Target, bacterial large ribosomal subunit protein uL29: MKARELQELRQGSSPQDLQEKVQDLKSELFNLRFQLATGQLENPMRIREVKKSIAQIKTILREKELRAFEQ

Starting nanobody (VHH): DVQLVESGGGLVQPGGSLRLSCAYSGSVDFFEIMDWYRQAPGKERELVAGIFSPSRDSADSTNYADSVKGRFTISRDSAKNTVYLQMNSLKPEDTAVYYCNADLTRGGRDYDYWGQGTQVTVSS

In silico complex, binder last:
């Protein structure tokens, strides 16, 4: 996920919205692995990109959690 | 740490059935994705079936390799920390060591856990 998209998520998305995005990406990752196994996956790097995006969003979720405790 | 232990393998005739179990234990009591792989002699390990749920309370989604669709069913019992692979209409080409796999991302790190495998032999 691009830095601009991550900044938008930090500023404009609720923890629930971010969790939904994580769930959607995990569902995509789950199905991509079967597409790879059958030779149907056109972009093999998509698996790596999806894994990275999940990690980035989880970092944002942790940041929001820490700020909530400061209030 | 996490430990995966497969069981239920054995020798079965073509057309027969087996149910494999993968029991997991340790510091993690839920995995969002768990998979079965298999490896026949001289071949690469291949993905057979997977089960996904975003949380313990969510419905499971499943997917299968084309070679086993309609014959194999993956399921889990989270109360027993166990994933199952029901294998029906077994064929000689299903002969392989079957492995349970679980992936986890925790604290920004990816963890990949494998069991030791269980042998399935389909032979006349």
């Amino acid at each position: 996920m691009k830095a601009r998209e991550l900044q938008e998520l930090r500023q404009g998305s609720s923890p629930q919205d971010l969790q939904e995005k994580v769930q959607d990406l995990k569902s995509e990752l789950f199905n991509l692995r079967f597409q790879l196994a059958t030779g149907q996956l056109e972009n093999p790097m998509r698996i790596r990109e999806v894994k990275k995006s999940i990690a980035q969003i989880k970092t944002i979720l942790r940041e929001k959690e820490l700020r909530a405790f400061e209030q | 740490d996490v430990q995966l232990v497969e069981s239920g393998g054995g020798l079965v005739q073509p057309g027969g059935s087996l149910r494999l179990s993968c029991a997991y234990s340790g510091s993690v009591d839920f995995f969002e994705i768990m998979d079965w792989y298999r490896q026949a002699p001289g071949k690469e390990r291949e993905l057979v079936a997977g089960i996904f749920s975003p949380s313990r309370d969510s419905a499971d989604s499943t997917n299968y390799a084309d070679s086993v669709k309609g014959r194999f069913t993956i399921s889990r019992d989270s109360a027993k920390n166990t994933v199952y692979l029901q294998m029906n209409s077994l064929k000689p080409e299903d002969t392989a060591v079957y492995y349970c796999n679980a992936d986890l991302t925790r604290g920004g790190r990816d963890y990949d856990y494998w069991g030791q495998g269980t042998q399935v032999t389909v032979s006349s």

The site was a helical surface of the target, with exposed F30 and F34 flanked by positively charged K26 and R33. In the starting model, binder I33 and F52 lay against target F30, and framework residues L47 and N63 covered target F34. Binder E32 and D35 formed salt bridges with target K26 and R33, respectively.

All structures and binding outcomes here were predicted by computation, and none was measured. Residues are numbered sequentially along each chain, without an antibody numbering scheme. Every replacement was in the binder, and "the parent" means the best design at that point.

## Variant 1

G50D+F52W+P54A+T105E was predicted to bind far more weakly than the starting design, which remained the parent. No reliable complex emerged. In the parent's CDR2, G50 had skimmed target F30 and F34, F52 had rested against target K26, S27 and F30, and P54 against target Q23. A charge beside the aromatic rings or an oversized tryptophan could have disturbed this fit, but the replacements could not be judged separately.

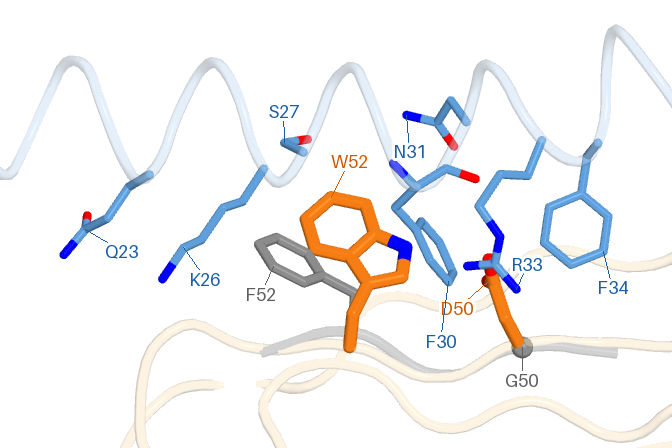
F52W and G50D laid onto the parent's pose near target K26, F30 and F34, with old side chains gray, new ones orange and target residues blue. Each close-up shows one of several predicted models, with close polar atoms joined by dashes; the text goes by what most predictions agree on, which may be fewer bonds.

## Variant 2

With I33V+T105E, predicted affinity rose. In CDR1, the smaller V33 kept isoleucine's contact with target F30. In CDR3, T105 had only grazed target K58, whereas E105 formed a salt bridge with it. Binder D66 also gained contact with target T38 and a hydrogen bond to target Q40. The new charge pair was a plausible cause, though it was not tested alone. This variant became the parent.

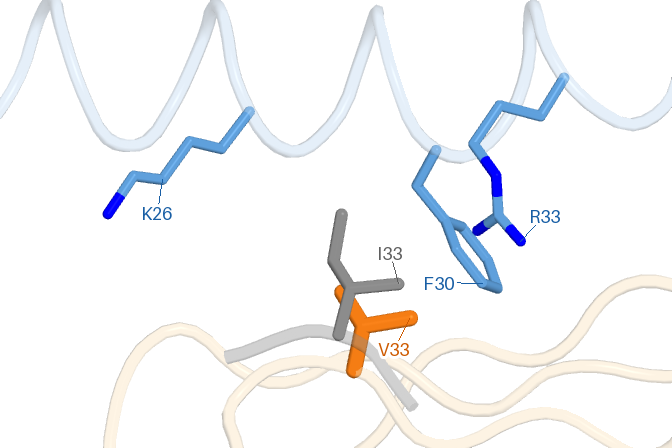
I33V beside target K26, F30 and R33.

## Variant 3

D35E+E105F was predicted to bind more weakly and was dropped. Although E35 kept the negative charge, the longer side chain lost the salt bridge to target R33 and only brushed target F30 and F34. F105 gave up the bridge to target K58 without finding a steady partner. Binder Y37 and L47 also lost their contacts with target R33. The broken charge pairs probably contributed to the decline.

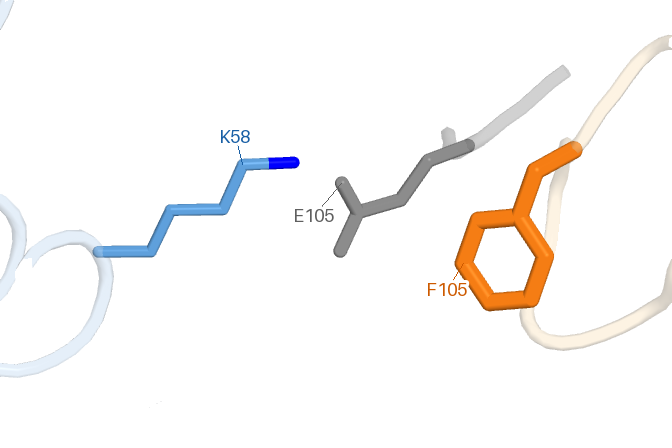
E105F near target K58.

## Variant 4

Predicted affinity fell sharply with E32Y+D35V+G50W+I51A, and the parent was kept. The binder could not be placed with confidence. The replacements removed the acids that paired with target K26 and R33, put a bulky ring where glycine had approached target F30 and F34, and shortened I51, which had lightly touched target F30. Any of these could have mattered.

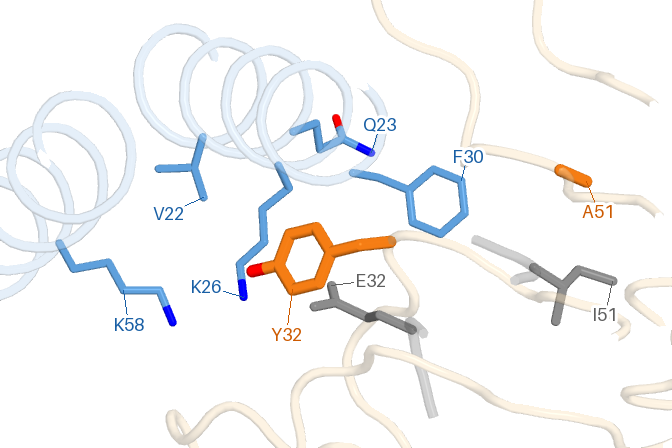
E32Y and I51A with target Q23, K26 and F30 among the residues drawn.

## Variant 5

E32Y+G50F was also predicted to bind much more weakly and was discarded. It gave no dependable binding geometry, even with binder D35 and I51 intact. Tyrosine could not reproduce the salt bridge to target K26, and phenylalanine may have crowded target F30 and F34 despite their similar chemistry.

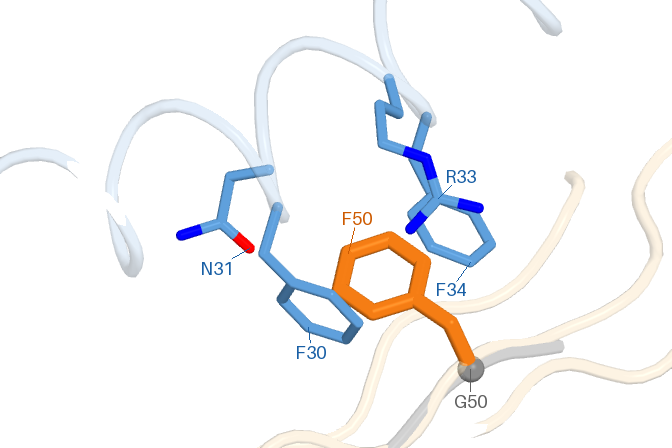
G50F laid onto the parent's pose near target F30, N31, R33 and F34.

## Variant 6

For G50P+I51V, predicted affinity fell steeply, so the parent stood. The model found no convincing complex. Both original residues had made only slight contact with target F30, so lost packing explained little. Proline may have distorted the backbone at the start of CDR2 or taken up space that glycine left free.

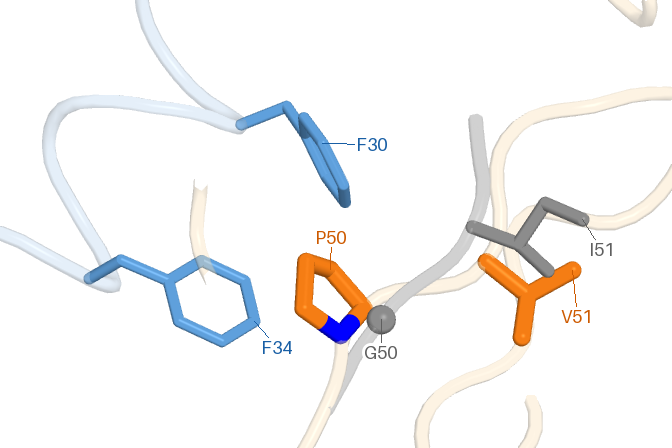
G50P and I51V laid onto the parent's pose beside target F30 and F34.

## Variant 7

G50V+F52Y was predicted to bind far more weakly and was not kept. Its placement on the target was uncertain. Tyrosine only added a hydroxyl to the ring lying against target K26, S27 and F30, while valine put a branched side chain where there had been none. Repeated losses with position 50 replaced suggested a lack of room there, without clearing the tyrosine.

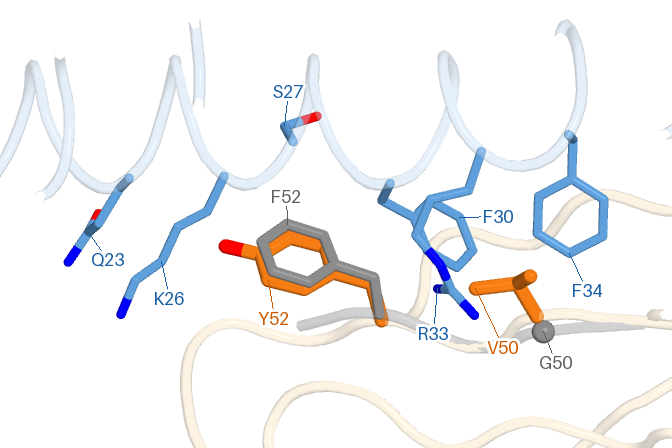
F52Y and G50V laid onto the parent's pose near target K26, S27, F30 and F34.

## Variant 8

F52V+P54S brought a large fall in predicted affinity and was set aside. No trustworthy pose was found, this time with binder G50 untouched. Valine probably could not span the surface that F52 had covered from target K26 to F30. Serine also removed the proline next to target Q23 and may have loosened the loop.

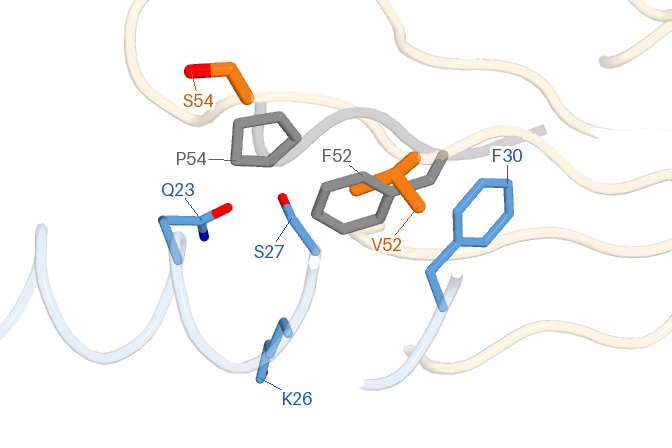
F52V and P54S with target Q23, K26, S27 and F30.

## Variant 9

G50V+I51W+F52H+E105H was predicted to bind much more weakly, leaving the parent in place. The prediction did not settle on a credible complex. Three consecutive CDR2 residues near target F30 had become larger or more polar, and the acid paired with target K58 was gone. Their separate effects were unknown.

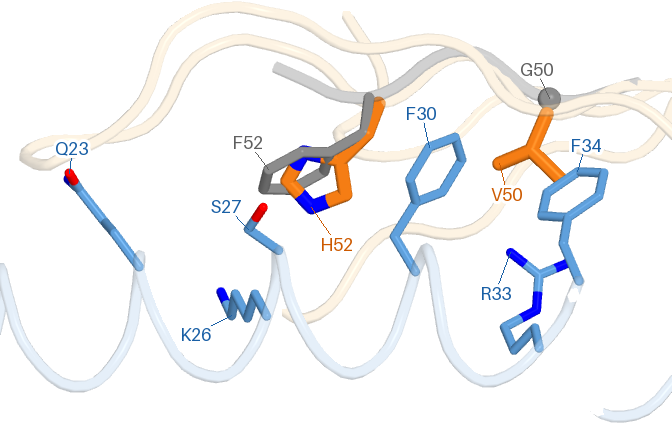
F52H and G50V laid onto the parent's pose near target K26, S27, F30 and F34.

## Variant 10

With D35S+G50S+F52N+P54F, predicted affinity again fell a long way, and nothing was carried forward. There was no reliable pose to inspect. S35 lacked the charge that had paired with target R33, and N52 offered a small polar group where a ring had met target F30. The added bulk at binder positions 50 and 54 may also have interfered.

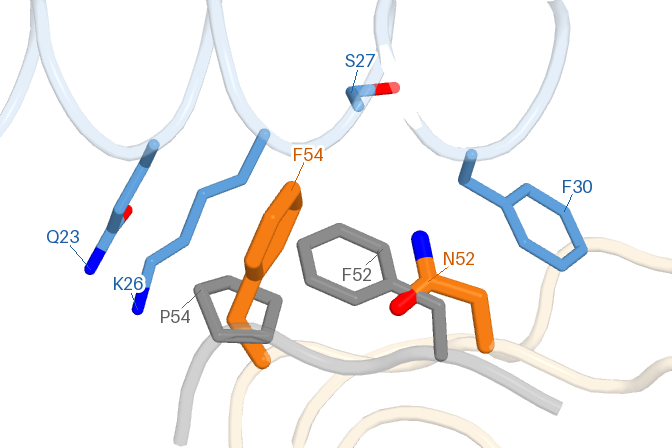
F52N and P54F with target Q23, K26, S27 and F30.

## Variant 11

F31I+V33L+D35F+D110N was predicted to bind more tightly and became the parent. F35 traded the salt bridge for packing against target F30, R33 and F34, and L33 reached target L29 as well as F30. Target R33 still had polar partners, gaining a hydrogen bond from binder N101 and a salt bridge from binder D103, which also paired with target K51.

In CDR3, N110 lay against target K51 and hydrogen-bonded to its backbone, where D110 had made no lasting contact. Binder position 31 had no steady target contact before or after. Some contacts were lost, including binder N63's hydrogen bond to target N31. Fuller nonpolar coverage, with CDR3 attending to the charges, may have outweighed those losses.

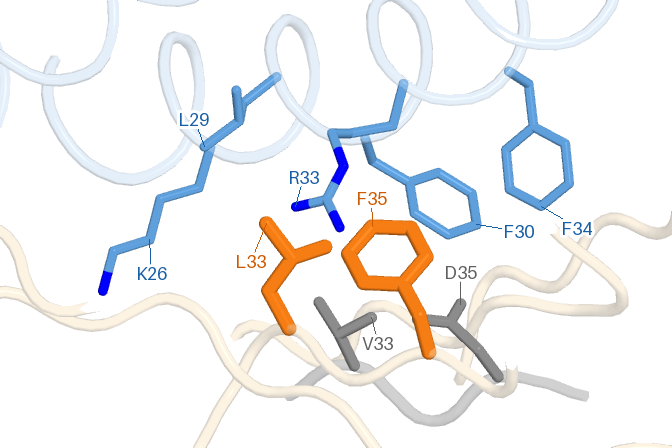
D35F and V33L beside target K26, L29, F30, R33 and F34.

## Variant 12

F35D+E105T, which restored two starting residues, was predicted to bind far more weakly and was rejected. D35 recovered its salt bridge to target R33 but lost the ring's packing against target F30 and F34. T105 lay against target I54, A55 and K58 without glutamate's charge pairing. Binder Y37 and N101 also lost their hydrogen bonds to target R33. The result supported F35 and E105 as a pair, without showing which mattered more.

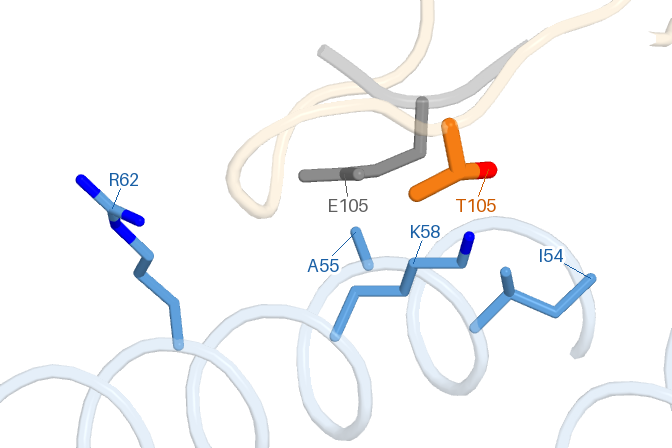
E105T near target I54, A55, K58 and R62.

## Variant 13

Predicted affinity fell with L33I+F35L, and the parent was retained. L35 still met target F30 and R33 but no longer reached F34. I33 kept target F30 and exchanged L29 for K26. The hydrogen bonds from binder Y37 and N101 to target R33 disappeared here too. Since both replacements were nonpolar, shape and reach appeared to matter beyond hydrophobicity.

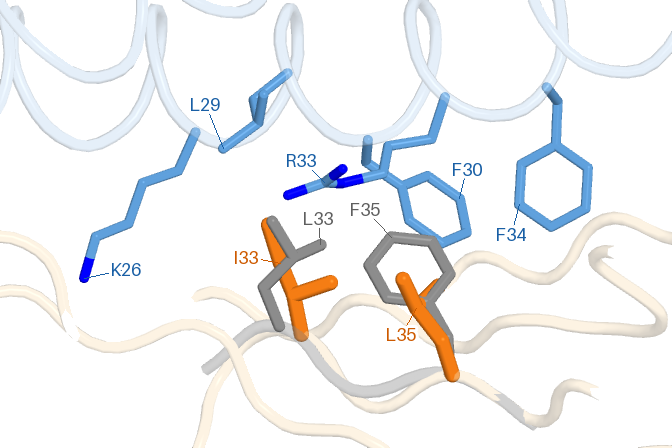
F35L and L33I beside target K26, L29, F30, R33 and F34.

## Variant 14

P54D+D103Y was predicted to bind more tightly and was adopted as the parent. D54 turned proline's packing against target Q23 into a hydrogen bond. Binder E32 also gained a hydrogen bond to that glutamine, and binder R56 gained a salt bridge to target E20.

Y103 gave up the salt bridges to target R33 and K51 and instead lay against target L29, K51 and I54, while binder L33 lost contact with L29. A ring plausibly suited this patch of aliphatic side chains, including the lysine's hydrocarbon stem, and binder D112 supplied an acid for target R33 and K51. Neither replacement was tested alone.

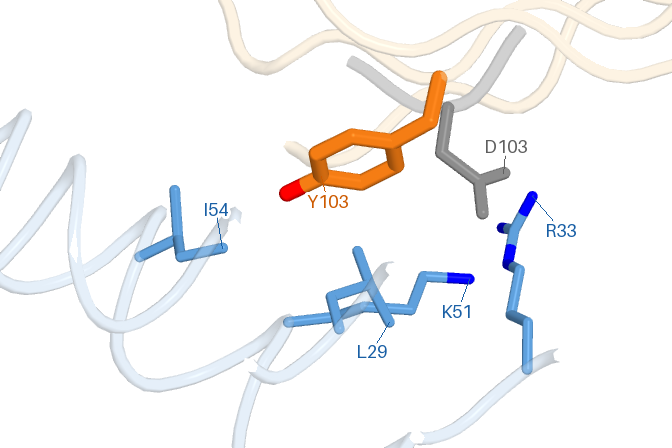
D103Y among target L29, R33, K51 and I54.

## Variant 15

L33E+E105R was predicted to bind much more weakly and was not carried forward. It yielded no well-defined complex. Binder L33 had rested against target K26 and F30, so glutamate put a charge beside an aromatic ring. Binder E105 had lain against target I54, A55 and K58, though without its earlier salt bridge, and arginine there may have been repelled by the nearby lysines.

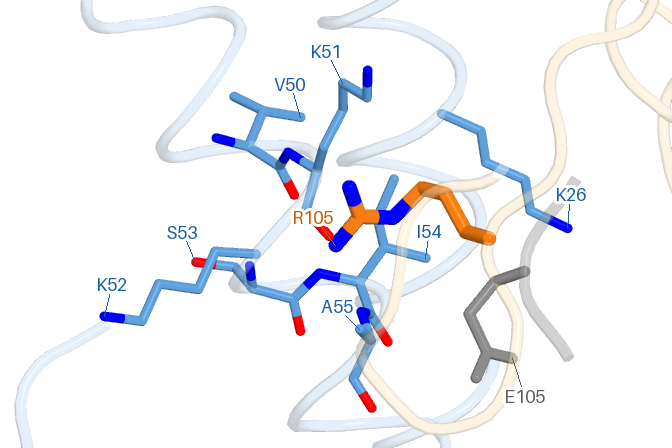
E105R laid onto the parent's pose near target K51, K52, I54 and A55.

## Variant 16

S55G+G108K+R109S+D112G produced a large fall in predicted affinity, and the parent stayed. None of the new residues held a steady target contact. Binder S55 had only grazed target Q23, and binder G108 and R109 had grazed target A55, but D112 had formed salt bridges with target R33 and K51. Losing that acid was the likeliest cause, although it was not isolated. Binder F35 also lost contact with target R33, and binder E32 lost its hydrogen bond to target Q23.

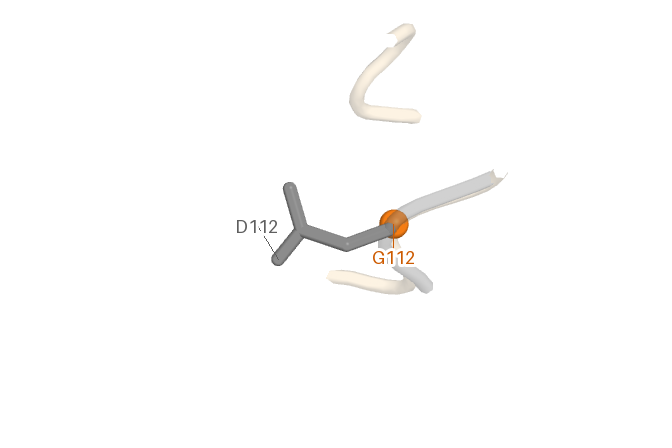
D112G with the parent binder laid onto the variant's pose, where no target residue was close enough to draw.

## Overall best design

Variant 14 was the best design, carrying F31I+I33L+D35F+P54D+D103Y+T105E+D110N relative to the start. It was predicted to bind far more tightly than the starting nanobody, with a confidently modelled interface.

Its sequence: DVQLVESGGGLVQPGGSLRLSCAYSGSVDFIELMFWYRQAPGKERELVAGIFSDSRDSADSTNYADSVKGRFTISRDSAKNTVYLQMNSLKPEDTAVYYCNAYLERGGRNYDYWGQGTQVTVSS

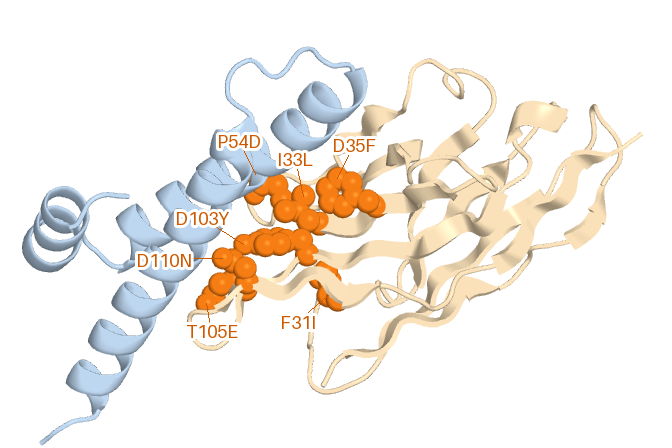
The whole final complex, with the target pale blue, the binder pale orange and side chains that differ from the start as orange spheres.

## What the target wants

The predictions favored nonpolar coverage of target F30 and F34, supplied by binder L33, F35 and F52 with framework L47 and N63. They also favored a ring at binder 103, against target L29, K51 and I54.

Around that core, the favored design had acids at binder 32 for target K26 and at 112 for target R33 and K51, and kept glutamate at 105 beside target K58. Binder D54, N101 and N110 provided hydrogen bonds to target Q23, R33 and the K51 backbone, respectively. Binder R56 paired with target E20 and D24.

The predictions argued against replacing binder G50 or F52, since every variant that changed either lost a reliable pose. They also disfavored a charge at binder 33, a smaller residue in place of F35, a positive charge at 105, and removal of the acids at 32 and 112. Because replacements always came in combinations, each of these preferences remained an inference.